# Fitting a nanobody to a BTB domain protein

The nanobody studied here covers a mixed surface on a BTB domain-containing protein from *Emiliania huxleyi*. Methionine, phenylalanine and isoleucine side chains form a hydrophobic patch, bordered by acidic residues, polar loops and backbone groups available for hydrogen bonding.

Target sequence: MEQQAGSLGERVKLDIGGHRFTTSRTTLCARESMLATMFSGRHQIATDEDGYTFIDRDGRNFHHILNFLRTGEIMLPETEAARRELLAEADFYQFTALLEI

Starting nanobody: EVQLQASGGGFVQPGGSLRLSCAASGYSFSTYSIGWFRQAPGKEREFVSAIFGRITGTTYYADSVKGRFTISRDNSKNTVYLQMNSLRAEDTATYYCAPATPLSIQGYPDDYDYWGQGTQVTVSS

Backbone model:
């Protein structure tokens, strides 16, 4: 298959500290952030041989950010420690809408 | 969009110090992740240091400057500083500030046009 109509160009694969995520460019760009800028389509993004972009950060709470981008709602982790870790990642990626919650 | 202005360069002897400033204009400081990059004549631009996040302020340094340079941010002035100590001849370059991403610190600098003019740092005896 030489080409797939649009689906490969819209899918984004992330490896965040060994945690793998697959999402869409539309999802990542739903809110203002560093990730929205990176995946805006203006820049070349380095990937490994499996198509994952590696980001050397803790990925254990990243799914909370993705679900916020997917639905517009946040389900905060139950513990204060996990909330602080999530806040640190949201701040690192500059998800300003999430930080205001 | 945010505009970034680098300043504070000059001439200094080896072992000397300089502090560079990167002033941001415009409140939509949306990346809030600022990196310092440098380019010596005939060489590619290279990563020097970056600060990520508004609240936590996570910092990164290239191995060649670690322990000698310190990046910091004053959020009340929308300004990022690079304190350069123990300067060496190989630190001679034009220094630029620009938005940074995680890939910048992993050796994959973005193809951004650097915003504003750089500031020249010359280390010579």
């Amino acid at each position: 298959m030489e080409q797939q109509a649009g689906s490969l160009g819209e899918r984004v694969k992330l490896d965040i500290g060994g945690h793998r995520f697959t999402t869409s460019r539309t999802t990542l760009c739903a809110r203002e952030s560093m990730l929205a800028t990176m995946f805006s389509g203006r820049h070349q993004i380095a990937t490994d041989e499996d198509g994952y972009t590696f980001i050397d950060r803790d990925g254990r709470n990243f799914h909370h950010i993705l679900n916020f981008l997917r639905t517009g709602e946040i389900m905060l982790p139950e513990t204060e420690a996990a909330r602080r870790e999530l806040l640190a990642e949201a701040d690192f990626y500059q998800f300003t809408a999430l930080l205001e919650i | 969009e945010v505009q970034l202005q680098a300043s504070g360069g000059g001439f200094v002897q080896p072992g000397g110090s300089l502090r560079l400033s990167c002033a941001a204009s415009g409140y939509s400081f949306s990346t809030y992740s600022i990196g310092w990059f440098r380019q010596a004549p005939g060489k590619e631009r290279e990563f020097v240091s970056a600060i990520f996040g508004r609240i936590t302020g996570t910092t990164y340094y290239a191995d060649s400057v670690k322990g000698r340079f310190t990046i910091s941010r004053d959020n009340s002035k929308n300004t990022v500083y690079l304190q350069m100590n123990s300067l060496r001849a190989e630190d001679t370059a034009t220094y630029y500030c620009a938005p940074a991403t995680p890939l910048s610190i992993q050796g994959y600098p973005d193809d951004y046009d650097y915003w504003g003019q750089g500031t020249q740092v010359t280390v010579s005896s």

All structures and binding outcomes here are computed predictions, not measurements. Each trial makes replacements in the parent sequence, meaning the best design so far. Numbering runs sequentially along each chain and follows no antibody scheme.

## Trial 1

Gain, loss or no change from the binder replacements R54Y and Y108I? Essentially no change is predicted, so the parent sequence stays.

CDR2 position 54 hydrogen-bonds to target D91 through the backbone, which tyrosine can do as well as arginine. In CDR3, isoleucine only grazes target A46, where Y108 rests. Small contact shifts elsewhere may offset that loss.

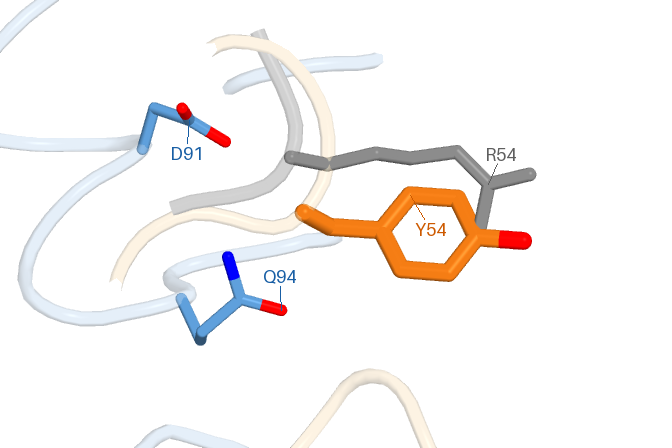
R54Y is shown with the old side chain in gray, the new one in orange, and target D91 and Q94 in blue. Only one of the repeated predictions is pictured each time, with dashes for its possible hydrogen bonds; the text follows the consensus of the predictions, so the two can differ.

## Trial 2

True or false: F29S, S30H and A100V would cost the nanobody some binding. False; it is predicted to gain binding, and all three replacements are carried forward.

In CDR1, H30 forms a hydrogen bond with target E32, which serine merely touches. Histidine's longer reach toward the carboxylate may explain the gain, though its effect is not isolated. S29 gives up a marginal contact with target Q94, and V100, like alanine, just brushes target M34.

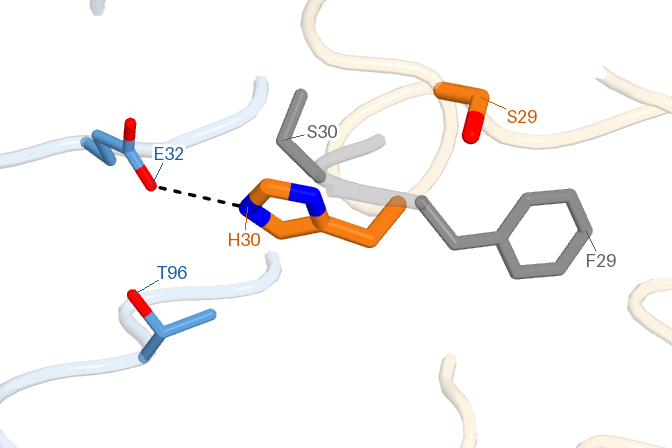
S30H and F29S are shown with target E32 and T96.

## Trial 3

Would the G53L and Y112R variant bind more weakly than the parent sequence, or more strongly? Much more weakly, the prediction says.

No reliable pose emerges, so the new contacts are unknown. In the parent, G53 lies close to target D91, F92 and Q94, where leucine may not fit. Arginine also removes the CDR3 ring that rests on target H43.

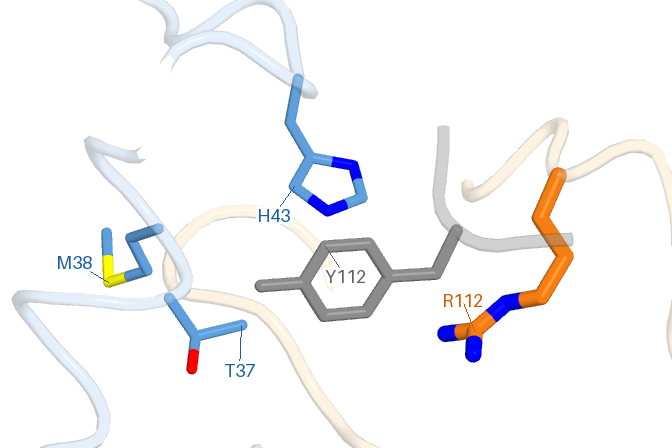
Y112R is laid onto the parent's pose beside target T37, M38 and H43.

## Trial 4

Gain, loss or no change from G53L with Y112I? A large predicted loss.

Again the binder cannot be placed with confidence. A hydrophobic residue at 112 does not rescue the variant, which casts suspicion on the shared G53L, but both variants also lack the tyrosine.

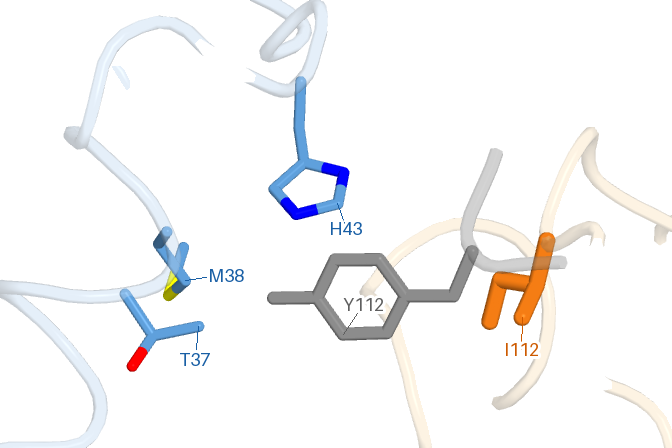
Y112I is overlaid on the parent's pose with target T37, M38 and H43.

## Trial 5

True or false: Q106T and Y112T would cost some binding. True, binding is predicted to fall.

In CDR3, Q106 hydrogen-bonds to the backbone of target F54 and D56. Threonine makes no lasting contact there, probably because it is too short. T112 likewise loses hold of target H43, and new contacts elsewhere apparently do not compensate.

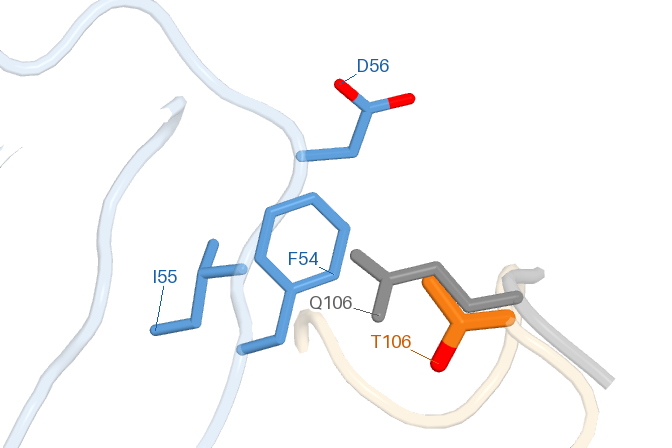
Q106T appears with target F54, I55 and D56.

## Trial 6

Would T31G with Q106I make binding weaker or stronger? It is expected to be far weaker.

The modeled complex is too uncertain to read. Isoleucine cannot reproduce the hydrogen bonds of glutamine's amide, and glycine may loosen CDR1 where T31 skims target E32, M34, T37 and Q94.

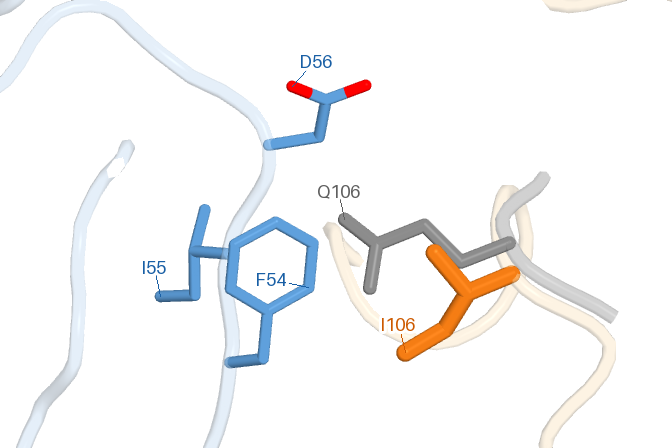
Q106I is drawn with target F54, I55 and D56.

## Trial 7

Gain, loss or no change from G53S, V100P and Y112S? A large computed loss.

Without a dependable pose, several explanations stay open. Even serine may crowd position 53, proline may distort the base of CDR3, and S112 has no ring to set against target H43.

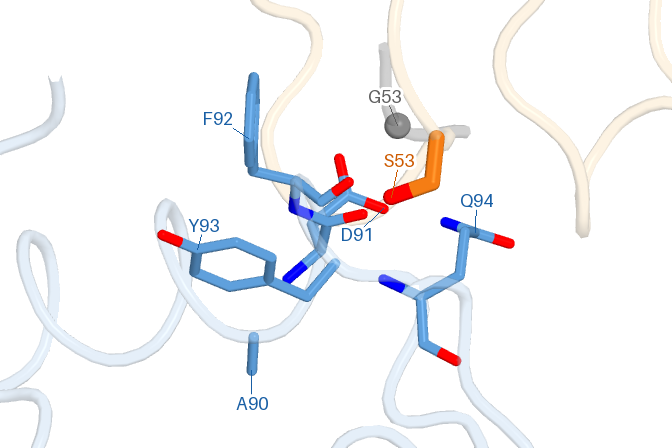
G53S is laid onto the parent's pose beside target residues A90 through Q94.

## Trial 8

True or false: Q106E and Y112N would weaken binding. True, according to the prediction.

Glutamate has glutamine's length, but it loses the bonds to the target backbone and brings a negative charge near target D56, where repulsion is likely. N112 also fails to keep the contact with target H43.

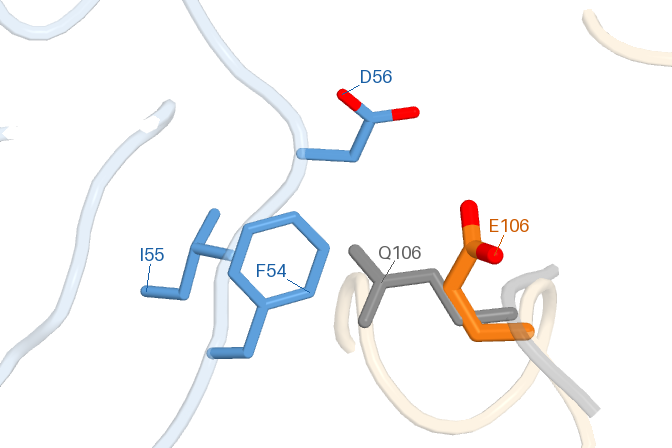
Q106E is shown beside target F54, I55 and D56.

## Trial 9

Would the I55R and D111Q variant bind more weakly or more strongly? More strongly, by prediction, and it becomes the parent sequence.

In CDR2, R55 keeps isoleucine's backbone bond to target D91 and its packing against D91 and L99, while adding a hydrogen bond to the L99 backbone. Its long stem and positive tip plausibly suit this acidic neighborhood. Q111 gives up aspartate's bond to the backbone of target Q44, and binder T56 loses a bond to D91. Arginine is thus the likelier contributor, though it is not tested alone.

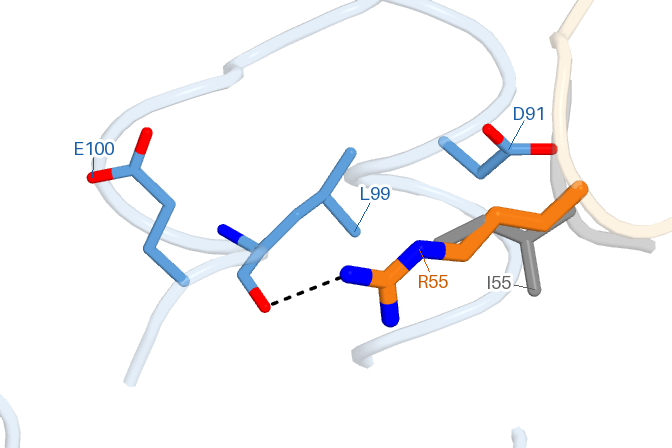
I55R appears with target D91, L99 and E100.

## Trial 10

Gain, loss or no change from R55N and Y108S? A predicted loss.

The shorter N55 adds a hydrogen bond to target D91 but no longer reaches L99. S108 keeps only a faint contact with target A46. The extra bond seems not to repay what is lost.

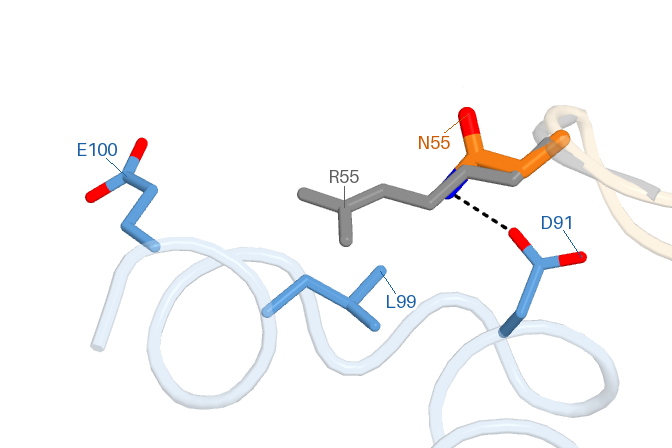
R55N is drawn with target D91, L99 and E100.

## Trial 11

True or false: F52M and R55I would cost some binding. True, and the predicted cost is large.

Returning binder position 55 to isoleucine drops the contacts with target L99. M52 still lies against target M34 and F92, but a flexible chain may fill that space less well than a ring. Binder T58 also parts from F92.

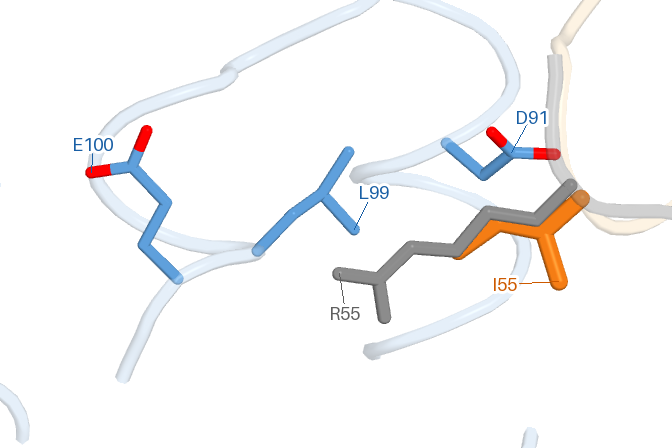
R55I is shown beside target D91, L99 and E100.

## Trial 12

Would G53N with R54D make binding weaker or stronger? Far weaker, as modeled.

N53 gains packing and a backbone hydrogen bond with target Q94. However, D54 loses the backbone bond to target D91 and puts one carboxylate near another, a plausible source of repulsion. Binder H30 also loses its bond to target E32.

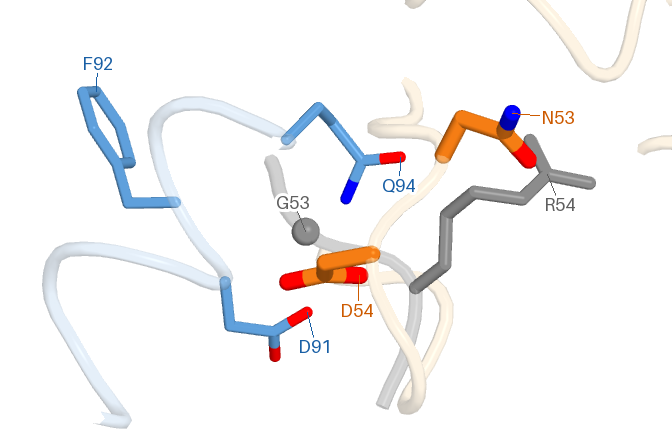
R54D and G53N appear with target D91, F92 and Q94.

## Trial 13

Gain, loss or no change from R55M and Q106Y? A large loss is predicted.

M55 preserves the packing against target D91 and L99 but cannot donate a hydrogen bond to the L99 backbone. Y106 still bonds to the backbone of target D56, yet only leans on F54. Packing appears a poor substitute for these polar contacts, although other contacts shift too.

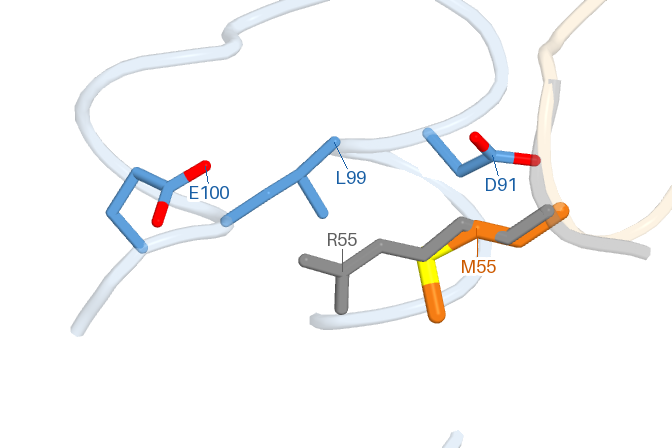
R55M is drawn with target D91, L99 and E100.

## Trial 14

True or false: S33A and S104T would cost the nanobody some binding. False; predicted binding improves, and both replacements join the parent sequence.

The contacts do not explain this gain. Binder position 33 only grazes target M34 before and after, and neither residue at 104 touches the target consistently.

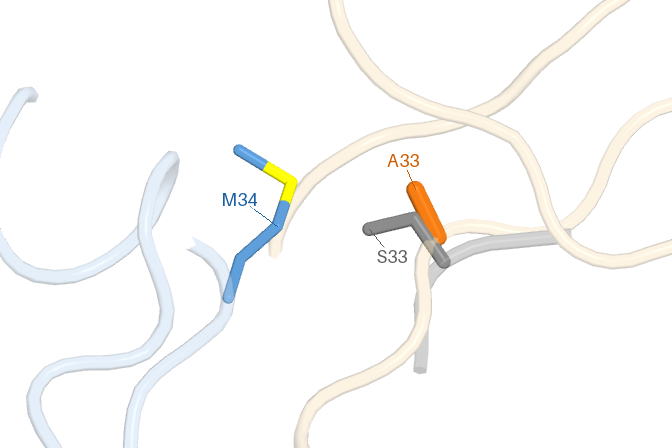
The binder's S33A is shown with target M34.

## Trial 15

Would the L103R and Y112H variant bind more weakly or more strongly? Much more weakly, the computation suggests.

It yields no trustworthy pose. In the parent, L103 of CDR3 nestles against target M38 and T53, where arginine's charge may be hard to bury. Histidine may also cover target T37 and H43 less well than Y112.

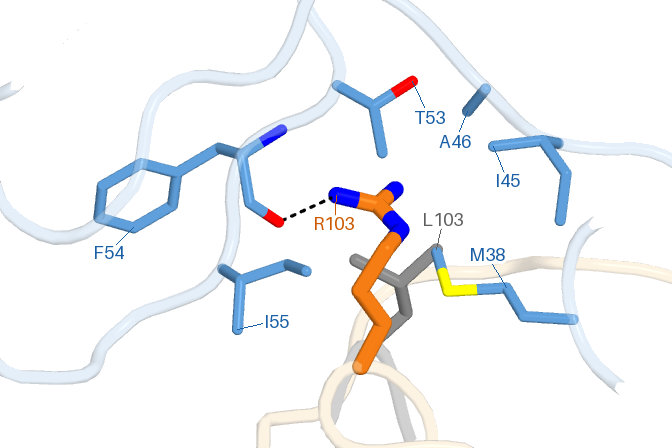
L103R appears among target M38, I45, A46, T53, F54 and I55.

## Trial 16

Gain, loss or no change from T31L and Y112W? A loss is expected.

L31 gives up threonine's contacts with target E32 and S33, while neighboring H30 loses its bond to E32 and binder Y32 changes partners. W112 does not settle against target T37 and H43, which suggests that being aromatic is not enough here.

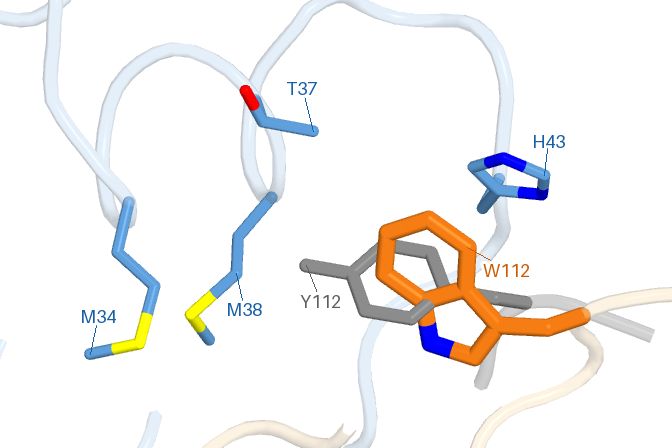
Y112W is drawn with target M34, T37, M38 and H43.

## Trial 17

True or false: T31D, R54H and T101Q would reduce binding. True, predicted binding drops sharply.

The binder's placement is uncertain, so only the parent offers clues. D31 would bring negative charge toward target E32, H54 would largely remove a positive charge near target D91, and Q101 might crowd target M38.

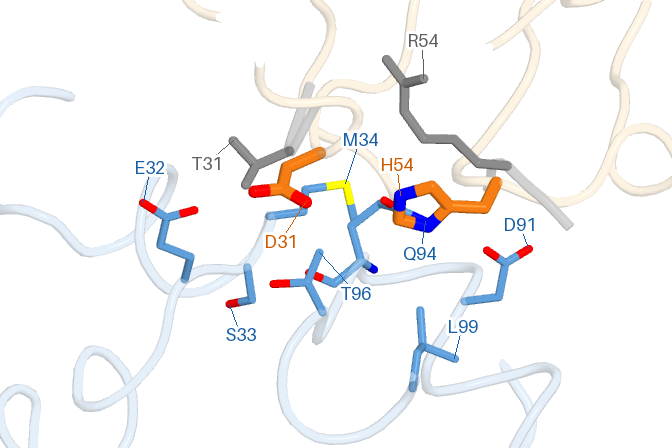
T31D and R54H are laid onto the parent's pose near target residues including E32, S33, D91 and Q94.

## Trial 18

Would R54L with Q106V make binding weaker or stronger? Far weaker, by prediction.

No convincing complex is found. Valine lacks the reach and the amide that let Q106 bond to the target backbone. Since position 54 appears to tolerate tyrosine in trial 1, Q106V is the stronger suspect, though leucine may contribute.

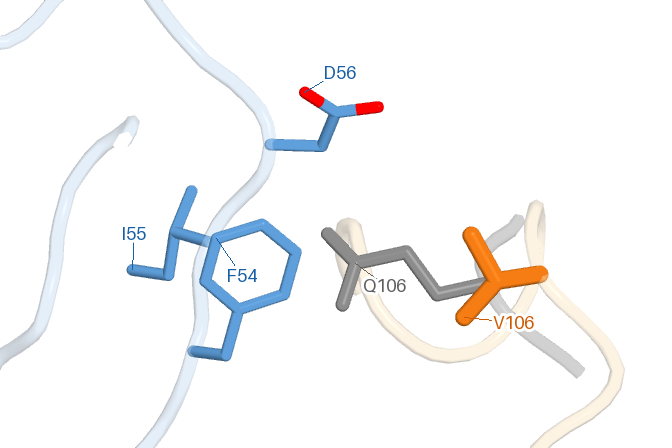
Q106V is overlaid on the parent's pose with target F54, I55 and D56.

## What this target wants from a binder

The best design comes from trial 14: EVQLQASGGGFVQPGGSLRLSCAASGYSSHTYAIGWFRQAPGKEREFVSAIFGRRTGTTYYADSVKGRFTISRDNSKNTVYLQMNSLRAEDTATYYCAPVTPLTIQGYPDQYDYWGQGTQVTVSS

It carries F29S, S30H, S33A, I55R, A100V, S104T and D111Q. Its interface is modeled with confidence, and it is predicted to bind far better than the starting nanobody.

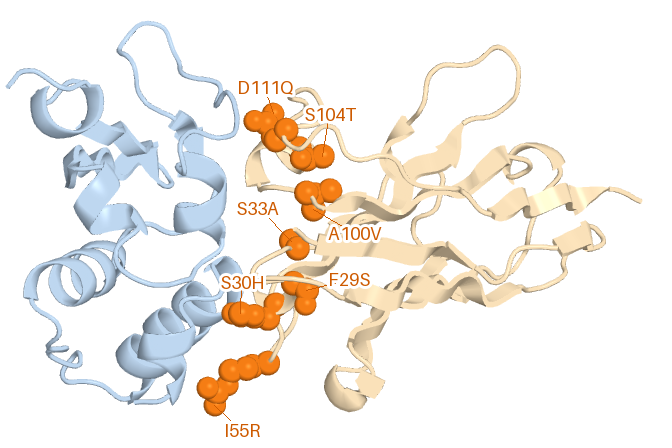
The final complex shows the target in pale blue and the binder in pale orange, with side chains that differ from the start as orange spheres.

The predictions favor uncharged, mostly nonpolar side chains over the hydrophobic patch, where binder F52, T101, P102 and L103 together cover target M34, M38, I55 and F92. Beside them, tyrosine at 112 fits against target T37 and H43.

Around the patch, they favor polar side chains with enough reach to form hydrogen bonds: histidine at binder position 30 for target E32, arginine at 55 for the backbone of target L99, and glutamine at 106 for the backbone of target F54 and D56. Backbone bonds from binder positions 54 and 55 hold CDR2 against target D91.

They disfavor acidic residues facing target D56, D91 and possibly E32, as well as charge at binder position 103. Every variant that replaces binder G53, R55, Q106 or Y112 is predicted to bind less well. Those residues are the ones to keep, with the caution that replacements always come in groups here, so each one's role remains an inference.